Q: The target is an AlpA family transcriptional regulator from Chromatiaceae.

Target sequence: MPTCVLRLRTVLERTGYSRSGLYARIAAGLLPRPIALGARAAAWPEHDIDAVLAAMIRGATDDELRSLVSDIHARRSNFGLGANPRALATTNVSAAQETPARLRTG

Starting nanobody, numbered sequentially along the chain: EVQLVESGGGLVQTGGSLRLSCTASGSTFSNLAMGWYRQVPGTQYELVAGILLGGTTLYEDSVKGRFTISRDNAKNTLYLQMNSLKPEDTGMYYCAGLDPAKDKFSWGQGTQVTVSS

Predicted complex (target, then binder):
């Protein structure tokens, strides 16, 4: 299956982060690293960005997000198809449907 | 800041339909990941349906095929079309918006949906 990839500008638009904010979250393990497109280009698989955003709207904690991001990176290292999100990550996000601290700001 | 106002709840018989609306005012609506949560009395809040900034939709398994989330950015409005309603769908339905960069949820006041046998 073709993999849709997002360049930096699109990732910034979809997350609302500044460039520096995006890379700070990557460093904190809260967003996945980009993949290389040749020597000078970087991109993010769309499904990886969507998986993190889905977890966030379901109310995932930072620890749950770090676990999800770690699983995403592990799939890349294992040379899997890259288009198959982990079932465990989606199951863990279901538990975050309780009222997490993020949902108490309103 | 964004403010969210739900409407469209009510009493409906099993098998009926309702369309919920959520109108946003204030900040830029198009920058929010949006969702509908519900609370059945005595239970936890659960995400019923969500729509991400790229257009990807999410549904709880029990509502797939029956509920459809959509948004109209020109009208700053989020919708939930609820078909084939069941008594188990009874609850208070809340519109919520997440600005991921600010780690901030905004919530509406809720609209009651009651499905009678």
């Amino acid at each position: 299956m073709p993999t849709c990839v997002l360049r930096l500008r699109t990732v910034l638009e979809r997350t609302g982060y500044s460039r520096s904010g995006l890379y700070a979250r990557i460093a904190a393990g809260l967003l996945p690293r980009p993949i290389a497109l040749g020597a000078r280009a970087a991109a993010w698989p769309e499904h990886d960005i969507d998986a993190v955003l889905a977890a966030m709207i379901r109310g995932a904690t930072d620890d749950e997000l770090r676990s999800l991001v770690s699983d995403i990176h592990a799939r890349r290292s294992n040379f899997g198809l890259g288009a198959n999100p982990r079932a465990l990550a989606t199951t863990n996000v279901s538990a975050a449907q309780e009222t997490p601290a993020r949902l108490r700001t309103g | 800041e964004v403010q969210l106002v739900e409407s469209g709840g009510g009493l409906v018989q099993t098998g009926g339909s309702l369309r919920l609306s959520c109108t946003a005012s204030g900040s830029t609506f198009s920058n929010l990941a949006m969702g509908w949560y519900r609370q059945v009395p005595g239970t936890q809040y659960e995400l019923v349906a969500g729509i991400l900034l790229g257009g990807t939709t999410l549904y709880e398994d029990s509502v797939k095929g029956r509920f459809t989330i959509s948004r109209d950015n020109a009208k700053n409005t989020l919708y939930l079309q609820m078909n084939s309603l069941k008594p188990e769908d009874t609850g208070m339905y809340y519109c919520a918006g997440l600005d991921p960069a600010k780690d901030k949820f905004s919530w509406g006041q809720g609209t009651q949906v009651t499905v009678s046998s």

A: All structures and binding outcomes here are predictions, with no experimental measurements behind them.

Q: Does T56V with F105L weaken or strengthen binding?

A: It is predicted to weaken it. The binder loses a hydroxyl at position 56 in CDR2 and an aromatic ring at 105 in CDR3. Neither this variant nor the start settles into a reliable pose, so contacts cannot explain the drop.

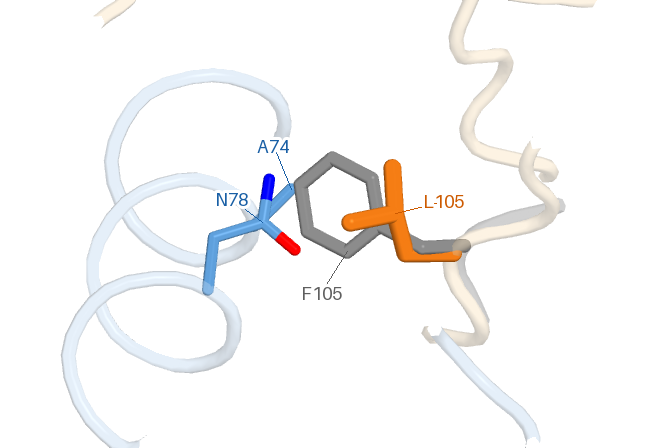
F105L near target Ala74 and Asn78, with the old binder laid onto the new pose; old side chains are gray, new ones orange and target residues blue. Each close-up shows one of several predicted models, with close polar atoms joined by dashes; the text counts only contacts that most of the models share.

Q: Can I order F105V alone without losing binding?

A: No, predicted binding drops. Valine is much smaller than the binder's Phe105, but the pose remains uncertain, so no particular contact can be blamed.

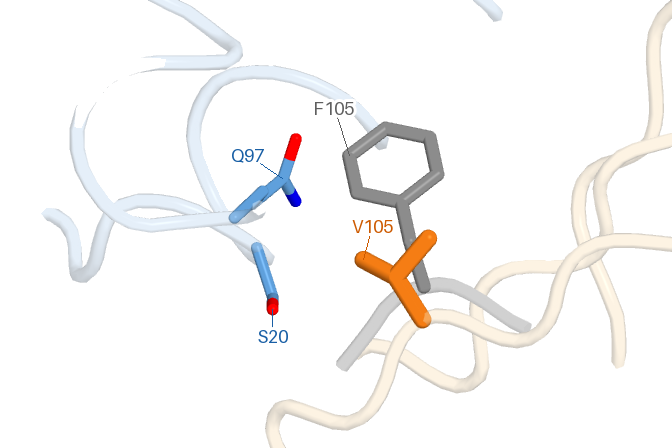
F105V near target Ser20 and Gln97, with the old binder laid onto the new pose.

Q: Tell me if A33M compromises binding.

A: It doesn't; predicted binding is far stronger. With alanine at this CDR1 position there is no reliable pose, whereas Met33 rests against Leu53 and Ile57 on a target helix. Its long, flexible side chain probably reaches a hydrophobic patch that a methyl group cannot. This variant becomes the current lead.

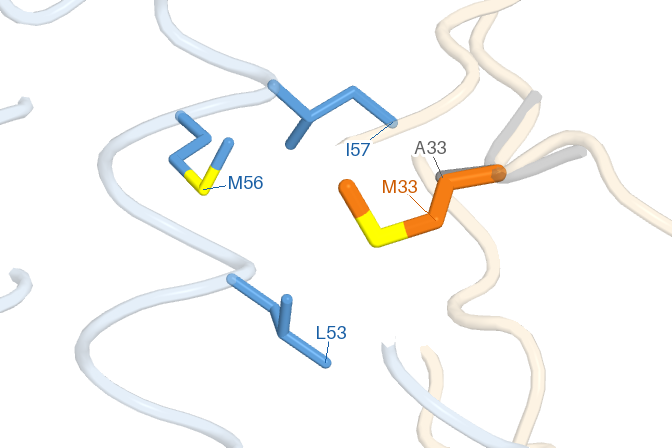
A33M with target Leu53, Met56 and Ile57.

Q: Is the version with L53W and A101N a better binder than the current lead?

A: No, it is predicted to be poorer. In CDR2, the binder's Leu53 lies against target Arg14, and tryptophan adds target Thr15 and Leu53. In CDR3, Asn101 trades alanine's packing on target Gly16 and Tyr17 for a hydrogen bond to the Gly16 backbone. The pose shifts: binder Pro100 gains packing on Tyr17 but leaves target Thr15 and Leu53, and binder Thr56 stops packing on Asp50. Those losses may outweigh the gains.

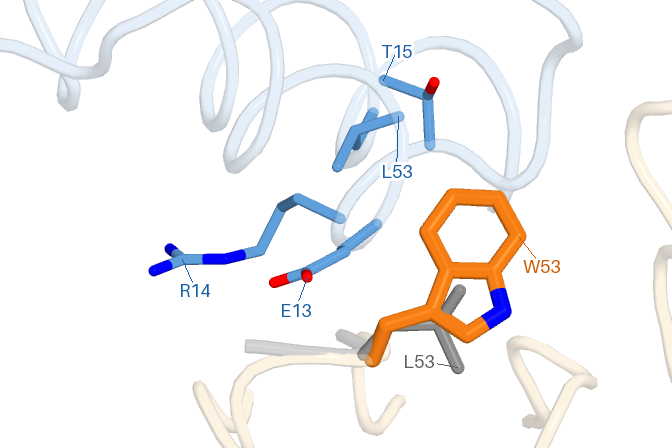
L53W with target Glu13, Arg14, Thr15 and Leu53.

Q: Do L52R and T56H together weaken or strengthen binding?

A: They weaken it greatly in the prediction, and no dependable pose remains. In the lead's CDR2, Leu52 sits against target Asp50 and Leu53, while Thr56 touches Asp50 and hydrogen-bonds to it. A charge beside the hydrophobic patch or a bulky ring at Asp50 could each be responsible.

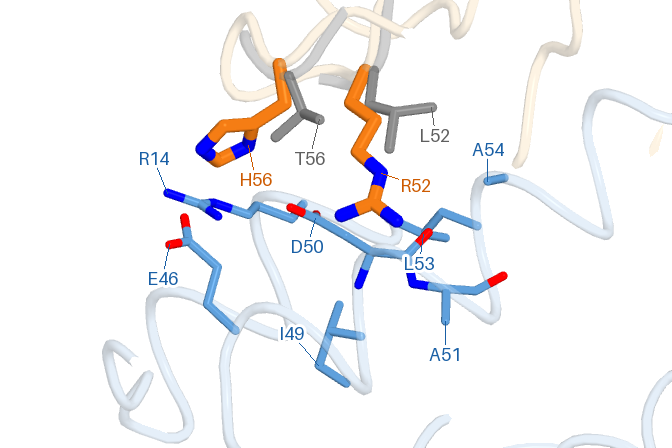
L52R and T56H laid onto the earlier design's pose, near target Arg14, Asp50, Leu53 and Ala54.

Q: Can I order T56G with P100S and expect to keep binding?

A: No, predicted binding falls sharply and the pose becomes uncertain. Glycine removes the hydroxyl that bonds to target Asp50. The binder's Pro100 had nestled against target Thr15, Leu53 and Met56, with a backbone hydrogen bond to Tyr17, and serine is more polar and flexible. This pairing cannot separate the two effects.

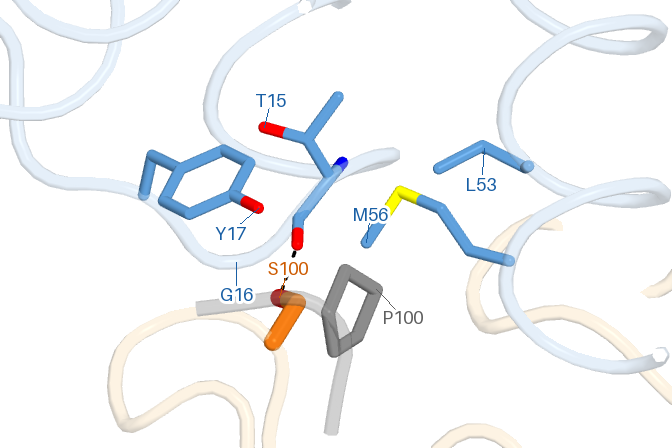
P100S with target Thr15, Gly16, Tyr17, Leu53 and Met56.

Q: Tell me if G54W compromises binding.

A: No, it improves predicted binding. Gly54 in CDR2 only grazes target Arg14, while tryptophan contacts Leu6, Thr10, Val11, Arg14, Ile49 and Leu53, apparently filling a largely hydrophobic pocket between helices. The pose shifts, and CDR1 gains hydrogen bonds from the Ser30 backbone to target Arg14 and from Asn31 to the backbone of Glu13 and Arg14. Binder Leu53, Thr56 and Pro100 give up some packing. G54W joins A33M in the current lead.

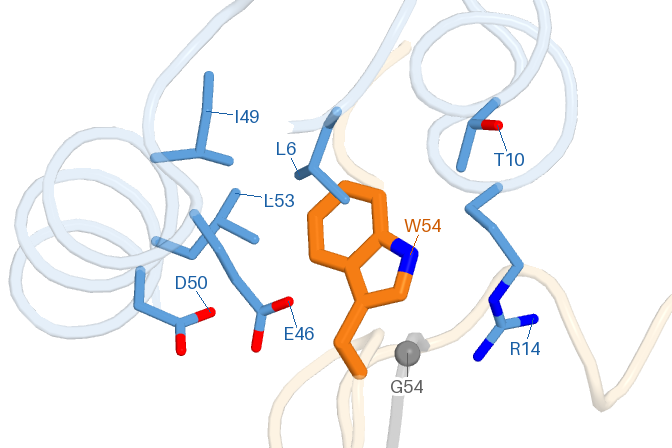
G54W with target Leu6, Thr10, Arg14, Ile49 and Leu53.

Q: Does the Y59Q version bind better than the current lead?

A: No, they are predicted to be on par. Tyr59 in CDR2 merely brushes target Arg58, and glutamine makes no lasting contact. Binder Leu52 also loses touch with target Ile57. Position 59 seems peripheral, and the lead keeps its tyrosine.

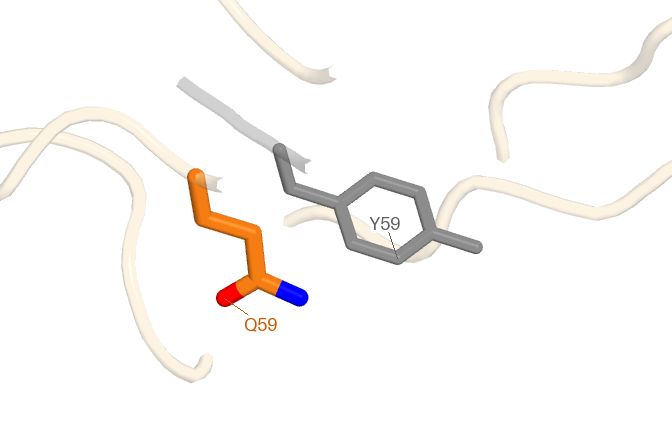
Y59Q, with no target residue close enough to be drawn.

Q: Does A101L weaken or strengthen binding?

A: Neither; predicted binding is steady. Leucine at this CDR3 position meets the same target loop residues as alanine, Gly16 and Tyr17. The extra bulk finds no new partner, and the lead keeps Ala101.

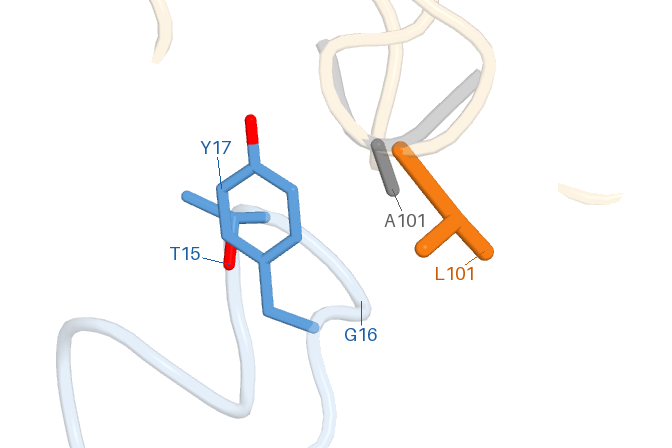
A101L with target Thr15, Gly16 and Tyr17.

Q: Can I order T56G by itself without losing binding?

A: No, a large drop is predicted. The binder's hydrogen bond to target Asp50 disappears, as do the CDR1 bonds to Glu13 and Arg14. A new contact between binder Phe105 and target Gly59 does not compensate. This isolates Thr56, whose hydroxyl probably helps hold the whole binder in register.

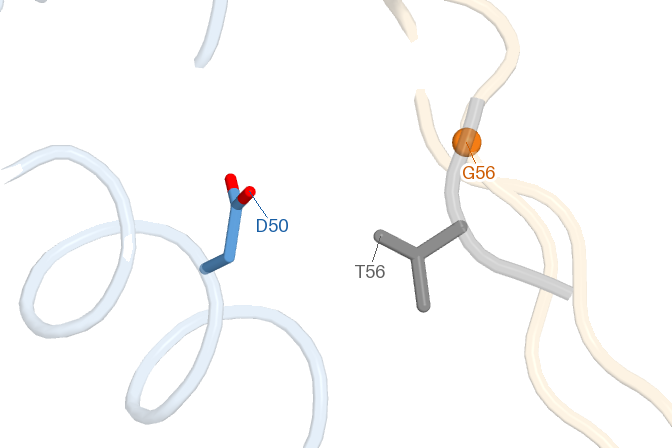
T56G with target Asp50.

Q: Tell me if N31F with L98F compromises binding.

A: Yes, predicted binding suffers. Phe31 in CDR1 cannot make asparagine's hydrogen bonds to the target's Glu13 and Arg14 backbone, and finds no stable contact. Phe98 in CDR3 touches target Met56, as leucine did. Binder Leu32 gains target Thr15, but Ser30 and Leu53 lose their backbone bonds to Arg14, and Leu52 leaves Asp50. The lost hydrogen bonds are a plausible cause, though neither substitution is isolated.

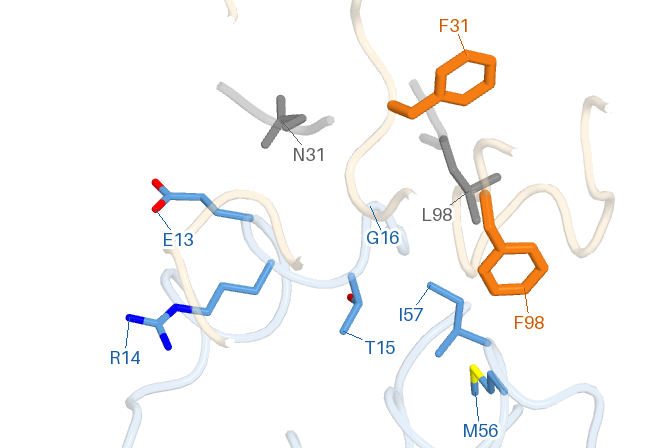
L98F and N31F with target Glu13, Arg14, Met56 and Ile57.

Q: Is the version with T28S and F105W a better binder than the current lead?

A: Yes, it is predicted to bind better. Position 28 in CDR1 has no stable target contact either way. The binder's Phe105 touches target Ile57 and Leu103, while tryptophan keeps only Ile57. Elsewhere, binder Leu58 gains Ile57, Pro100 regains Thr15, and binder Asp103 no longer sits near the like charge of target Asp62. These indirect changes may explain the gain, but neither substitution can be credited alone. Both enter the current lead.

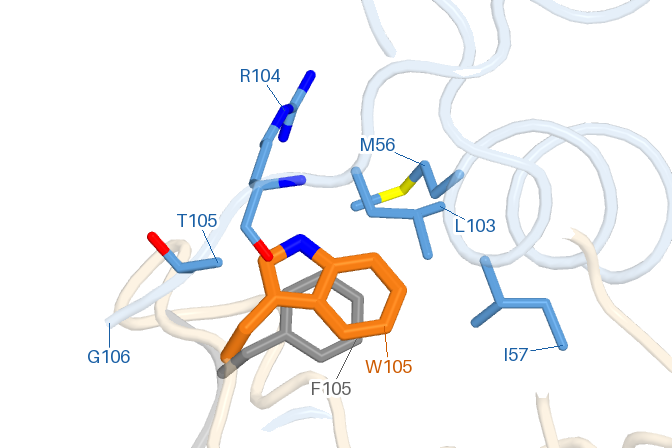
F105W with target Met56, Ile57 and Leu103.

Q: Does L53S with T56V weaken or strengthen binding?

A: It is predicted to weaken it greatly. The binder's Leu53 packs against target Thr15 and Leu53 and makes a backbone hydrogen bond to Arg14, whereas serine only skims Arg14. Valine has threonine's shape without its hydroxyl, and cannot bond to target Asp50. The pose moves and the CDR1 hydrogen bonds go. Either substitution could contribute.

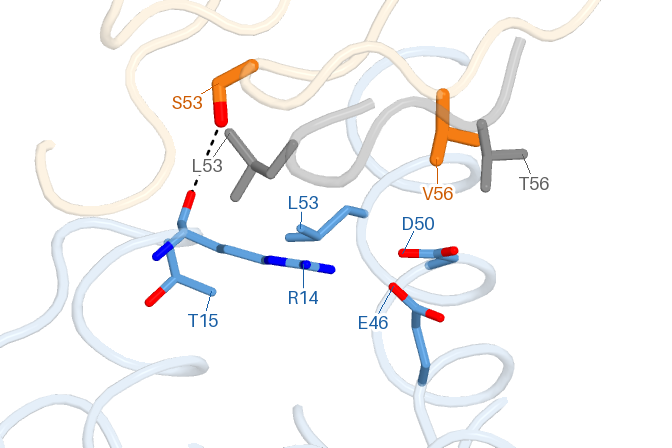
L53S and T56V with target Arg14, Thr15, Asp50 and Leu53.

Q: Can I order T56Y without putting binding at risk?

A: No, binding is expected to fall steeply. Tyrosine has a hydroxyl, but probably holds it too far out to replace threonine's bond to target Asp50, and it makes no stable contact. Binder Trp54 picks up Asp50 as the pose shifts, but the CDR1 bonds to Glu13 and Arg14 are lost.

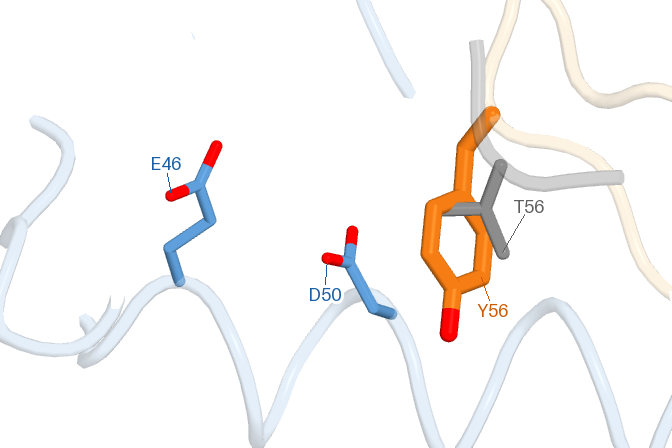
T56Y with target Glu46 and Asp50.

Q: Tell me if S30R with G35A compromises binding.

A: No, predicted binding is intact. In CDR1, Arg30 loses serine's backbone bond to target Arg14 and puts a like charge beside it. Ala35 reaches target Ile57, which glycine did not, while binder Met33, Leu47 and Leu52 lose that contact. With no net gain, the lead stays.

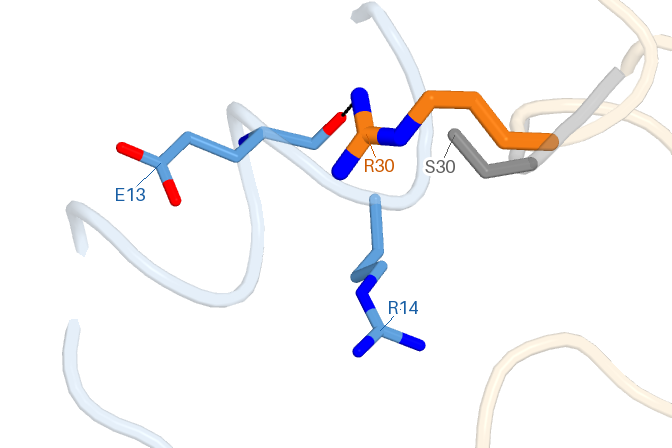
S30R with target Glu13 and Arg14.

Q: Is the W54L version a better binder than the current lead?

A: No, it is predicted to be far poorer. Leucine touches only target Glu13 and Arg14, leaving the pocket that tryptophan fills around Leu6, Val11 and Ile49. The pose shifts and the CDR1 hydrogen bonds vanish. Since glycine also fares worse here, the site seems to need a large, flat side chain.

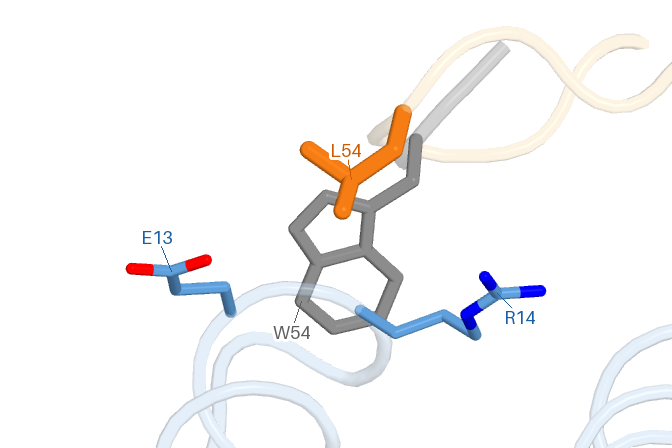
W54L near target Glu13 and Arg14, with the old binder laid onto the new pose.

Q: Does S30K weaken or strengthen binding?

A: Neither; predicted binding holds. Lysine keeps the binder's hydrogen bond to target Arg14. That bond comes from the backbone, which probably explains why the side chain can vary. The lead retains Ser30.

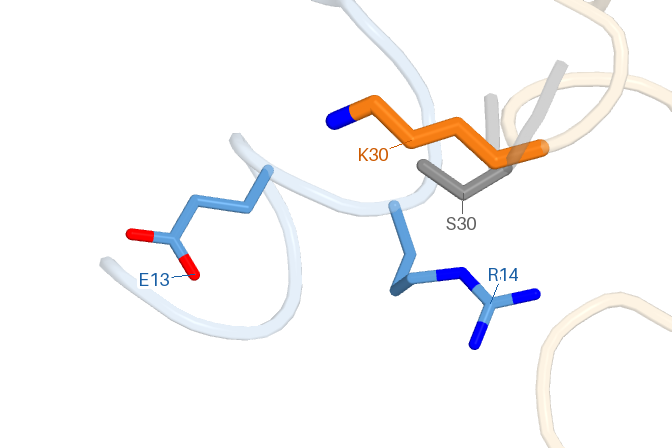
S30K with target Glu13 and Arg14.

Q: Can I order L53P without losing binding?

A: No, predicted binding drops heavily. Proline touches target Arg14 and Leu53, but loses leucine's contact with Thr15 and its backbone hydrogen bond to Arg14. Binder Ser30 loses its bond to Arg14 too. The rigid ring may force CDR2 into a less suitable shape.

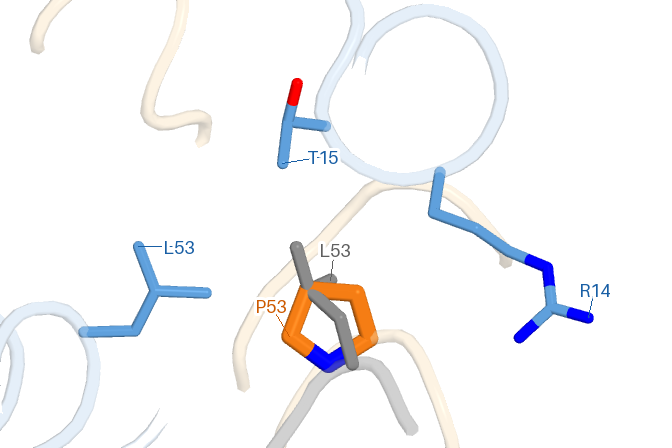
L53P with target Arg14, Thr15 and Leu53.

Q: Which design is best overall?

A: The one carrying T28S, A33M, G54W and F105W. It has a confidently modelled interface and is predicted to bind far better than the start.

Final sequence: EVQLVESGGGLVQTGGSLRLSCTASGSSFSNLMMGWYRQVPGTQYELVAGILLWGTTLYEDSVKGRFTISRDNAKNTLYLQMNSLKPEDTGMYYCAGLDPAKDKWSWGQGTQVTVSS

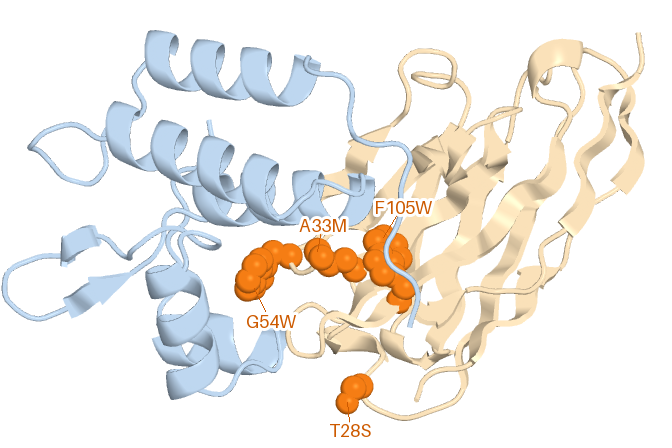
The final complex, with the target pale blue, the binder pale orange and side chains that differ from the start as orange spheres.

Q: What does this target want from a binder?

A: The predictions favor hydrophobic cover for the target helix bearing Leu53, Met56 and Ile57. Binder Met33 is central, supported by Leu47, Leu52, Leu58, Leu98 and Trp105, the last introduced only alongside T28S. They also favor tryptophan at binder position 54, filling the pocket by target Leu6, Val11 and Ile49.

Around that core, they favor well-placed hydrogen bonds: binder Thr56 to target Asp50, Asn31 to the Glu13 and Arg14 backbone, and the Ser30 and Leu53 backbones to Arg14. Binder Pro100 and Ala101 cover the target's Thr15 to Tyr17 stretch. In the framework, Tyr37 bonds to the target's Ile57 backbone, while Tyr45 and Trp107 meet target Leu103.

The predictions argue against shrinking binder Trp54, putting proline at 53, or replacing Thr56, where a short side chain with a hydroxyl seems to fit best. Changes at 31, 52, 98 and 100 fare poorly too, though only in pairs. Binder positions 30, 59 and 101 tolerate some substitutions, with no predicted gain.